Client: My target is an allophanate hydrolase C-terminal domain-containing protein from Pseudomonadota.

Target sequence: MIISNHSSAQIMQIAVVGAHLAGMPLHYQLTDRGCHFIKACKTASSYRLYALANTNPSKPGLVRVSEAGVAIDLEVYEMPIIEVGSFLNLIGHPLGLGSVELDDGAWVKGFICEPQAIISGVDISQFGGWRPYVRGLG

Starting nanobody, numbered sequentially along the chain: EVQLQESGGGLVQAGGSLRLSCAASGSISSFVWTGWYRQAPGKQREVVAVIFSNGNTYYVDSVKGRFTISRDNAKNTVYLQMNSLKPEDTAVYYCNVGAKSRPGGTEWGKGTLVTVSS

In silico complex, binder last:
Amino acid sequence: MIISNHSSAQIMQIAVVGAHLAGMPLHYQLTDRGCHFIKACKTASSYRLYALANTNPSKPGLVRVSEAGVAIDLEVYEMPIIEVGSFLNLIGHPLGLGSVELDDGAWVKGFICEPQAIISGVDISQFGGWRPYVRGLG
Amino acid sequence: EVQLQESGGGLVQAGGSLRLSCAASGSISSFVWTGWYRQAPGKQREVVAVIFSNGNTYYVDSVKGRFTISRDNAKNTVYLQMNSLKPEDTAVYYCNVGAKSRPGGTEWGKGTLVTVSS
């Protein structure tokens, strides 16, 4: 019996909210890793988005809040598990991967921000997402 | 459709300088960002520098203080000034863009080869 291994690769879902969104400068880190787009959706209405200070380029910080939260645009991708370690190594302070609640109640791994980083940041939640914010800059 | 052409690569000794150019068929003032990337043989592609429409820049740590990204809207060109070059900077260099009307970017071109000899 010959066992094909072409479909046995394990995957996980990753939600991105900033520089990895389609059309953003770091999206290639997903496509070069064989990631596949699953959906565009929003976080639950429990989040705020910040343009972080002291980052170059400016990076978005997604934080979960207890009040005055809104839904923030994100994209969900499938990433082969073998690629996750090298991807994680590219993610620098104050960002990390944690659990993000989607607007349908599901929880997925995605970019989150250390809460202290928002102290000097600019709240950009009114734009609904990083892509509309960045496009508004021009 | 935006077309991009990289140029300015070549052979240079360590400590030397090169200036790469990326010419666009569309107006670069309409881009949200432009960026330079590189891929050494057998290595993964990496971002080198990005410039956003508001003038903000990003550099990978290994090139900070040595490389400068800039744009000239009148010449419709993005530049990468590379100073104090090291052998580890040897790679094929690519440019790419993100436009307001084309969120998916462009396909990668052939790039321009930079070889830094010790």
């Amino acid at each position: 019996m010959i066992i094909s291994n072409h479909s046995s690769a394990q995957i996980m879902q990753i939600a991105v909210v900033g520089a990895h969104l389609a059309g953003m400068p770091l999206h290639y880190q997903l496509t070069d890793r064989g990631c596949h787009f699953i959906k565009a959706c929003k976080t639950a209405s429990s989040y705020r988005l910040y343009a972080l200070a002291n980052t170059n380029p400016s990076k978005p910080g997604l934080v979960r809040v207890s009040e005055a939260g809104v839904a923030i645009d994100l994209e969900v991708y499938e990433m082969p598990i073998i690629e996750v370690g090298s991807f994680l190594n590219l993610i620098g302070h104050p960002l990390g991967l944690g659990s993000v609640e989607l607007d349908d109640g599901a929880w997925v791994k995605g970019f989150i921000c250390e809460p202290q980083a928002i102290i000097s940041g600019v709240d950009i939640s009114q734009f609904g997402g990083w892509r509309p914010y960045v496009r508004g800059l021009g | 459709e935006v077309q991009l052409q990289e140029s300015g690569g070549g052979l240079v000794q360590a400590g030397g300088s090169l200036r790469l150019s990326c010419a666009a068929s569309g107006s670069i003032s309409s881009f949200v960002w432009t960026g330079w990337y590189r891929q050494a043989p057998g290595k993964q592609r990496e971002v080198v520098a990005v410039i956003f429409s508001n003038g903000n820049t990003y550099y990978v740590d290994s090139v900070k203080g040595r490389f400068t990204i800039s744009r000239d809207n009148a010449k419709n060109t993005v530049y990468l000034q590379m100073n104090s070059l090291k052998p580890e900077d040897t790679a094929v260099y690519y440019c790419n863009v993100g436009a307001k009307s084309r969120p998916g970017g462009t396909e990668w071109g052939k790039g321009t080869l930079v070889t830094v000899s010790s």

Consultant: Nothing here is measured; all structures and effects on binding are computed predictions.

Client: The first step puts arginine in place of the binder's Gly98, in CDR3, which just grazes the target's Gly23. Does the predicted hold change?

Consultant: Yes, it weakens. Arg98 hydrogen-bonds to the Gly23 backbone, but the binder's Val32 loses contact with the target's Val134 and Arg135. A long, positive side chain may sit poorly near Arg135. The starting design remains our template.

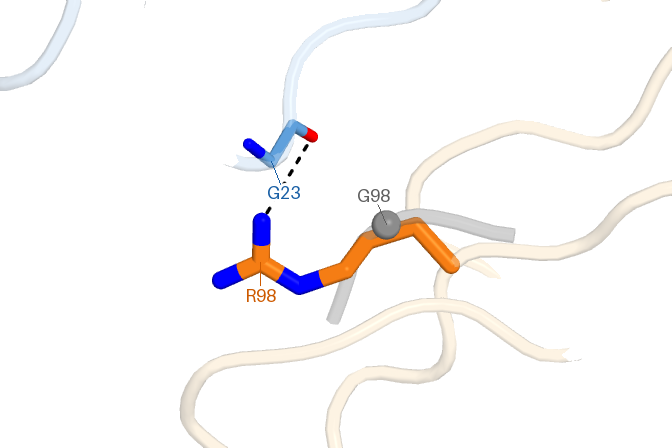
Arginine in place of Gly98 beside the target's Gly23, with the old residue gray, the new one orange and the target blue. These views use one predicted model apiece and draw its polar contacts as dashes; the text follows the consensus of the predictions, so the two can differ.

Client: Now leucine in place of that same Gly98. My colleague expects poorer binding than the template's. Is that so?

Consultant: No, predicted binding is stronger. Leu98 brushes the target's Gly23, Met24 and Arg135, and the binder's Ser53 gains a hydrogen bond to the target's Leu137 backbone. Leucine probably fills space without adding charge. This becomes the template.

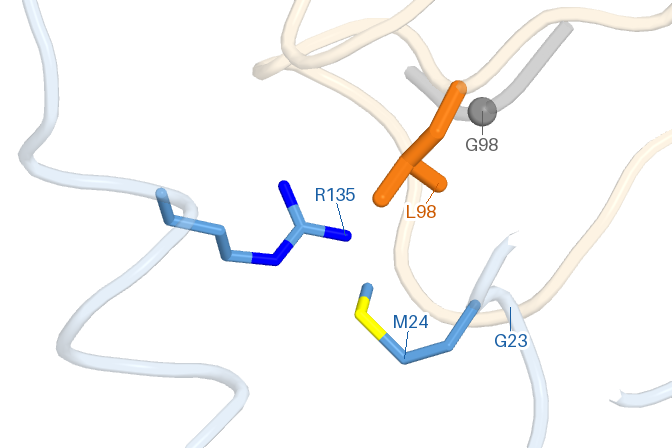
Leucine in place of Gly98, with the target's Gly23, Met24 and Arg135.

Client: The binder's Tyr58, in CDR2, rests against the target's Asn56 and Pro57. Any penalty from phenylalanine in its place?

Consultant: None predicted, and no bonus either. The ring keeps the same contacts, so the hydroxyl seems dispensable. The template keeps tyrosine.

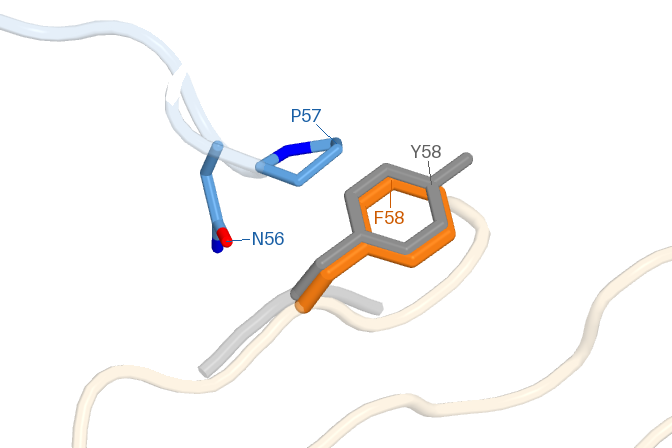
Phenylalanine in place of Tyr58, with the target's Asn56 and Pro57.

Client: Next come proline in place of Ala99 and phenylalanine in place of Gly104, both in CDR3. Both old residues skim the target's Arg135, and Gly104 also its Gly23. Better binder or worse?

Consultant: A better one, as modelled. Pro99 still only skims Arg135, while Phe104 lies against the target's Ala22 and Arg131, and the binder's Thr106 now meets Gly23. The ring may cover more surface and proline may stiffen the loop, but their contributions can't be separated. Both enter the template.

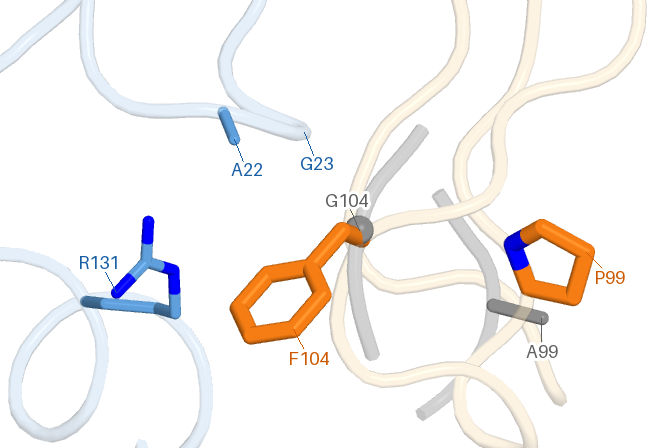
Phenylalanine in place of Gly104 and proline in place of Ala99, with the target's Ala22, Gly23 and Arg131.

Client: Take tyrosine in place of Asn54, which leans on the target's Leu137 from CDR2, with arginine in place of Tyr58, the neighbor of its Asn56 and Pro57. Does that improve or spoil binding?

Consultant: It is predicted to spoil it badly. Both new residues keep those partners, but the binder's Phe52 leaves the target's Pro25, and Thr106 leaves Gly23. The fit seems to shift, and either change could be responsible.

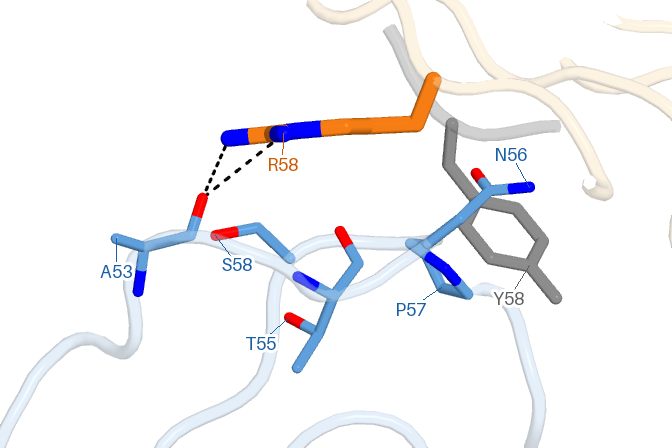
Arginine in place of Tyr58, with the target's Ala53, Thr55, Asn56, Pro57 and Ser58.

Client: If we swap in only glutamine in place of Tyr58, against that same Asn56 and Pro57, is the hold any different?

Consultant: Yes, the predicted hold is far weaker. Gln58 touches the target's Pro57 and Ser58 and hydrogen-bonds to the Ser58 backbone, but gives up Asn56. Again Phe52 loses Pro25 and Thr106 loses Gly23. Since phenylalanine is tolerated, a flat ring against the proline is probably what matters.

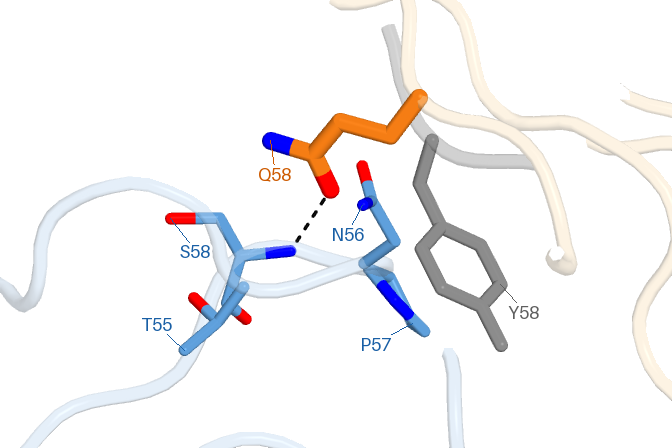
Glutamine in place of Tyr58, with the target's Thr55, Asn56, Pro57 and Ser58.

Client: The binder's Ser53, in CDR2, hydrogen-bonds to the target's Leu137 backbone. Would arginine in its place bind more poorly, as my colleague thinks?

Consultant: Yes, the prediction agrees. Arg53 bonds to the backbones of the target's Arg135 and Leu137, but Thr106 comes off Gly23. As at position 98, a new hydrogen bond may not repay bulk and positive charge near Arg135.

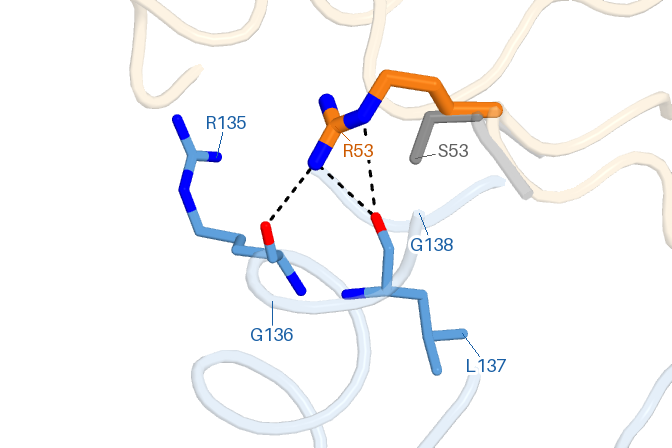
Arginine in place of Ser53, with the target's Arg135, Gly136, Leu137 and Gly138.

Client: Any penalty from phenylalanine in place of Asn54, where the binder lies against the target's Leu137?

Consultant: Yes, a predicted penalty. Phe54 still meets Leu137, so the contacts don't explain it. Perhaps asparagine suits the loop's shape or its exposure to water.

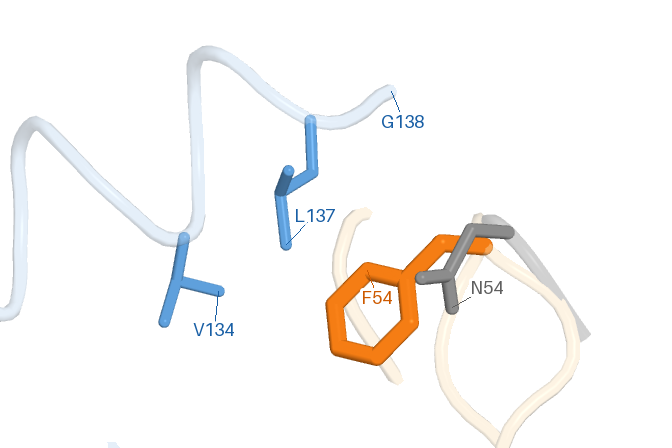
Phenylalanine in place of Asn54, with the target's Val134, Leu137 and Gly138.

Client: This step pairs methionine in place of Thr34, a CDR1 residue with no lasting target contact, with glutamine in place of Tyr58, beside the target's Asn56 and Pro57. Better or worse?

Consultant: Worse than the template, by prediction. Met34 makes no lasting contact either, Gln58 keeps only Pro57, and Thr106 loses Gly23. The drop is smaller than with glutamine alone, so methionine may soften it, though the contacts don't show how.

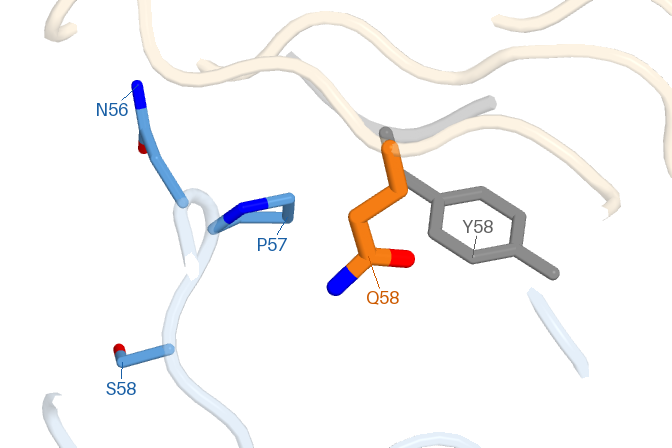
Glutamine in place of Tyr58, with the target's Asn56, Pro57 and Ser58.

Client: Consider isoleucine in place of Thr57, whose backbone in CDR2 hydrogen-bonds to the target's Asn56, plus tryptophan in place of Phe104, which covers its Ala22 and Arg131. Do they help or harm?

Consultant: They harm predicted binding. Ile57 keeps the backbone bond. Trp104 keeps Ala22 and forms a backbone-to-backbone hydrogen bond with the target's Gly23, but loses Arg131. The larger ring may fit less well, though this pair alone can't establish that.

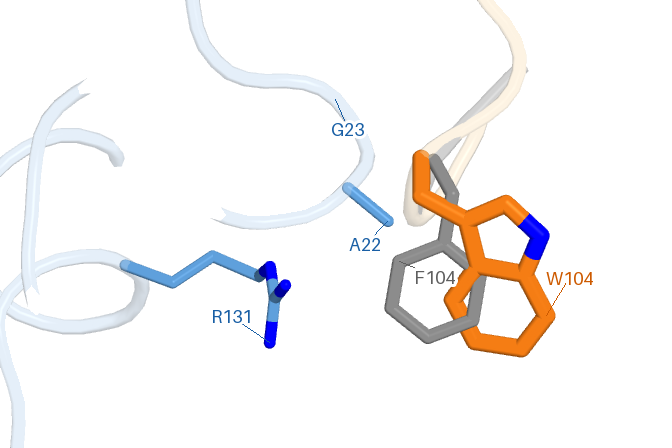
Tryptophan in place of Phe104, with the target's Ala22, Gly23 and Arg131.

Client: With valine in place of Asn54, the binder residue resting on the target's Leu137, does the hold differ?

Consultant: Yes, it is expected to loosen. Val54 only grazes the target's Leu137 and Gly138. Small and large hydrophobic replacements both fall short, suggesting that asparagine's polarity or backbone preferences matter here.

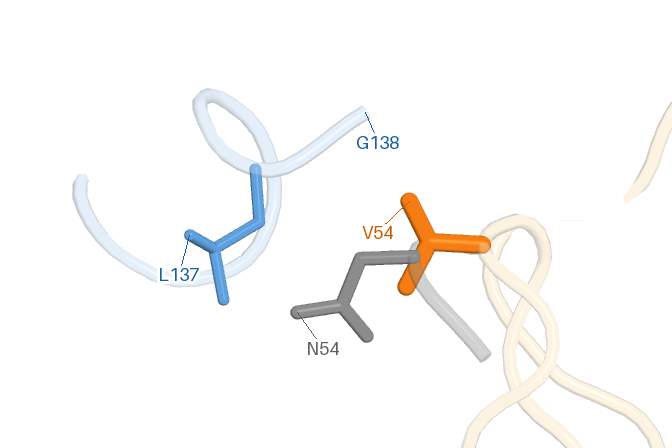
Valine in place of Asn54, with the target's Leu137 and Gly138.

Client: My colleague suspects that leucine in place of Phe104, over the target's Ala22 and Arg131, would weaken binding. Would it?

Consultant: No, computed binding is comparable. Leu104 reaches both residues, so moderate hydrophobic bulk seems sufficient without a ring. Phenylalanine stays in the template.

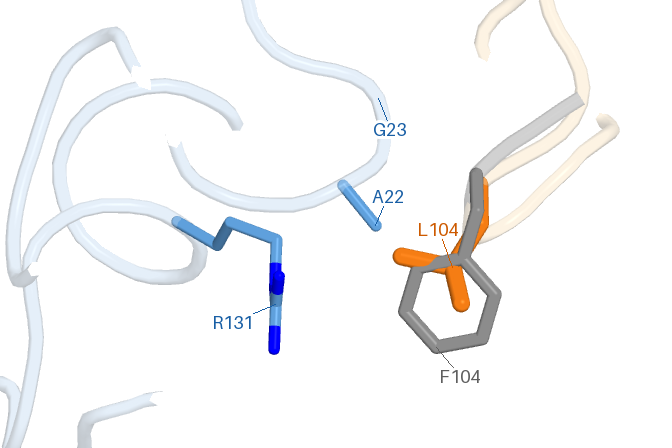
Leucine in place of Phe104, with the target's Ala22, Gly23 and Arg131.

Client: The binder's Phe52, in CDR2, contacts the target's Pro25, Pro57 and Val134. Any penalty from glycine in its place?

Consultant: Yes, a large one is predicted. Gly52 has no stable contact, Val32 loses the target's Arg135, and Thr106 loses Gly23. The ring bridges separate stretches of the target, and removing it probably leaves a hydrophobic gap.

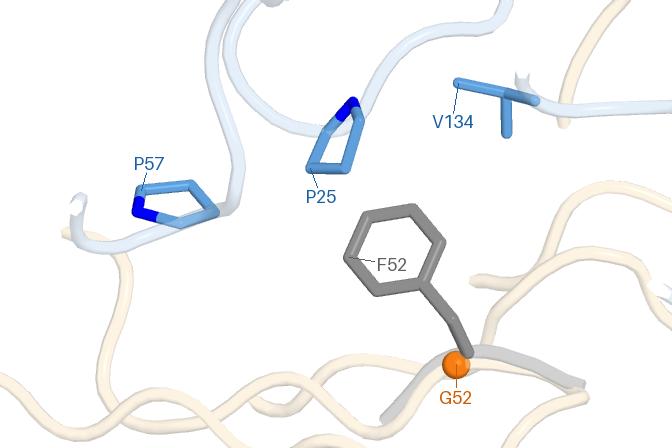
Glycine in place of Phe52, with the target's Pro25, Pro57 and Val134.

Client: Now glutamate in place of Leu98, which brushes the target's Gly23, Met24 and Arg135, and glycine in place of Phe104, which sits on its Ala22 and Arg131. Better or worse?

Consultant: Far worse in the prediction, which finds no reliable binding arrangement, so there are no contacts to describe. Losing hydrophobic bulk at both sites is a plausible cause, but neither change can be singled out.

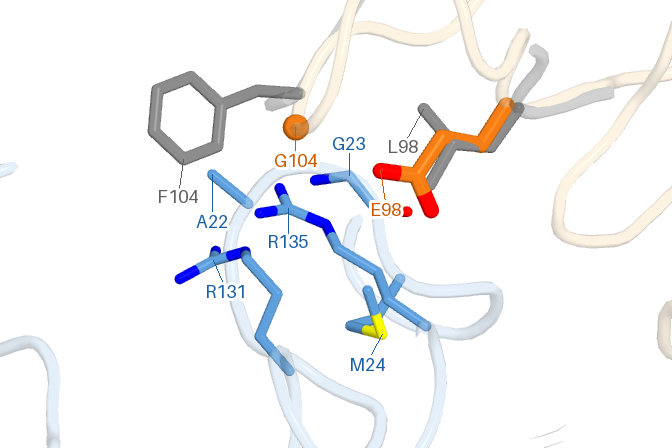
Glycine in place of Phe104 and glutamate in place of Leu98, with the target's Ala22, Gly23, Met24, Arg131 and Arg135.

Client: The binder's Trp33, in CDR1, hydrogen-bonds to the target's Gly23 backbone and lies against Met24 and Pro25. Does histidine in its place improve or spoil things?

Consultant: It spoils predicted binding severely, again leaving the docking uncertain. Histidine can donate a hydrogen bond, but probably lacks the reach and broad nonpolar face to do both of tryptophan's jobs.

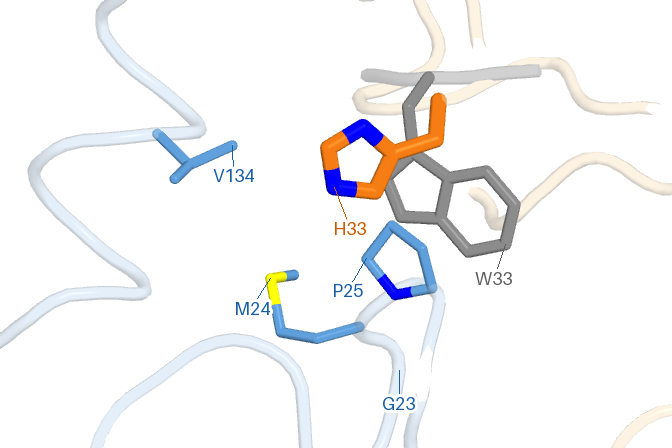
Histidine in place of Trp33, laid onto the template's pose, with the target's Gly23, Met24, Pro25 and Val134.

Client: Suppose we put tyrosine in place of the binder's own Asn56, a CDR2 residue with no persistent target contact, and serine in place of Leu98, near the target's Gly23, Met24 and Arg135. Any difference in hold?

Consultant: Yes, the modelled hold is much weaker. Tyr56 skims the target's Ser58, Ser98 grazes only Gly23, and the binder's Arg102 loses its backbone hydrogen bond to Arg135. That fits a preference for nonpolar bulk at 98, though tyrosine could also be responsible.

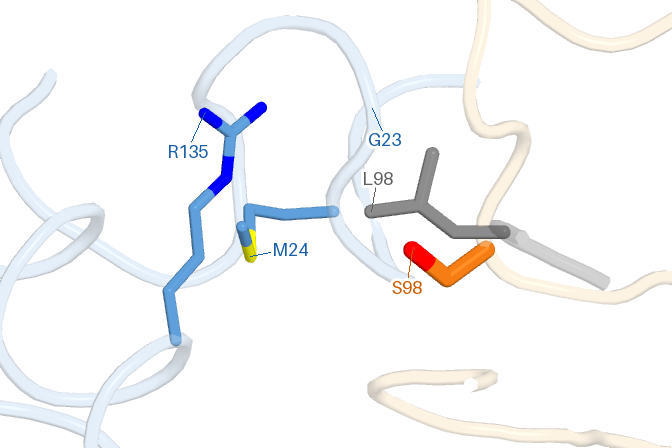
Serine in place of Leu98, with the target's Gly23, Met24 and Arg135.

Client: What about just isoleucine in place of Thr57, with its backbone bond to the target's Asn56? My colleague expects poorer binding.

Consultant: Predicted binding is comparable, and the template stays. The bond persists, presumably because it needs no particular side chain. This points to tryptophan at 104 as the likely liability in the earlier pair.

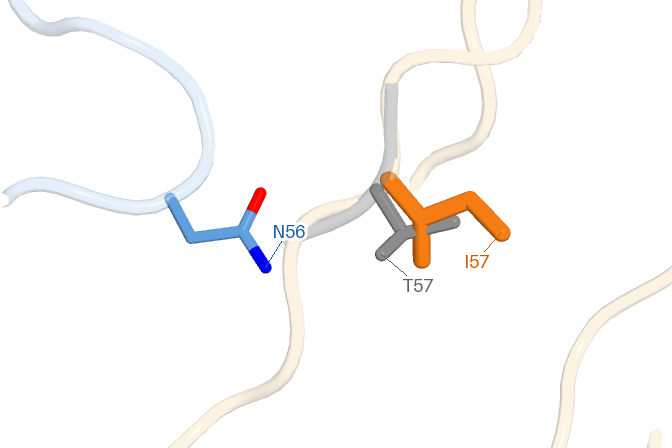
Isoleucine in place of Thr57, with the target's Asn56.

Client: Which design is best overall?

Consultant: The template with leucine in place of Gly98, proline in place of Ala99 and phenylalanine in place of Gly104. It is predicted to bind far better than the start, with a confidently modelled interface.

Final sequence: EVQLQESGGGLVQAGGSLRLSCAASGSISSFVWTGWYRQAPGKQREVVAVIFSNGNTYYVDSVKGRFTISRDNAKNTVYLQMNSLKPEDTAVYYCNVLPKSRPFGTEWGKGTLVTVSS

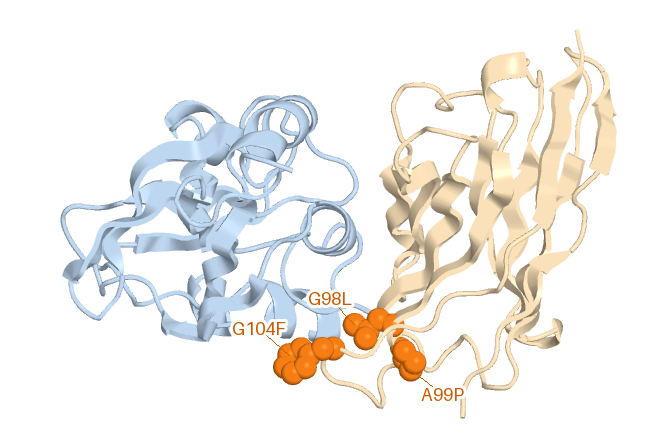
The whole final complex, with the target pale blue, the binder pale orange and the side chains that differ from the start as orange spheres.

Client: So what does this target want from a binder?

Consultant: The predictions favor aromatic side chains against its loops: Trp33 on the target's Gly23 to Pro25, Phe52 across its Pro25, Pro57 and Val134, and tyrosine or phenylalanine at 58 against its Asn56 and Pro57. In CDR3 they favor leucine at 98, and phenylalanine or leucine at 104 over the target's Ala22 and Arg131, with Pro99 alongside, its own share unknown. Near the target's Leu137, the small polar Ser53 and Asn54 are preferred, while binder position 57 accepts threonine or isoleucine.

The binder's framework also contributes, though no step probes it. Tyr37, Arg45, Val47 and Trp108 surround the target's Tyr28, Arg45 forms a salt bridge with its Asp32, and Gln44 hydrogen-bonds to its Arg33.

The predictions argue against giving up the large rings at 33, 52 or 58, arginine at 53 or 98, hydrophobic replacements at 54, and probably tryptophan at 104. Here, a new hydrogen bond does not appear to make up for lost packing.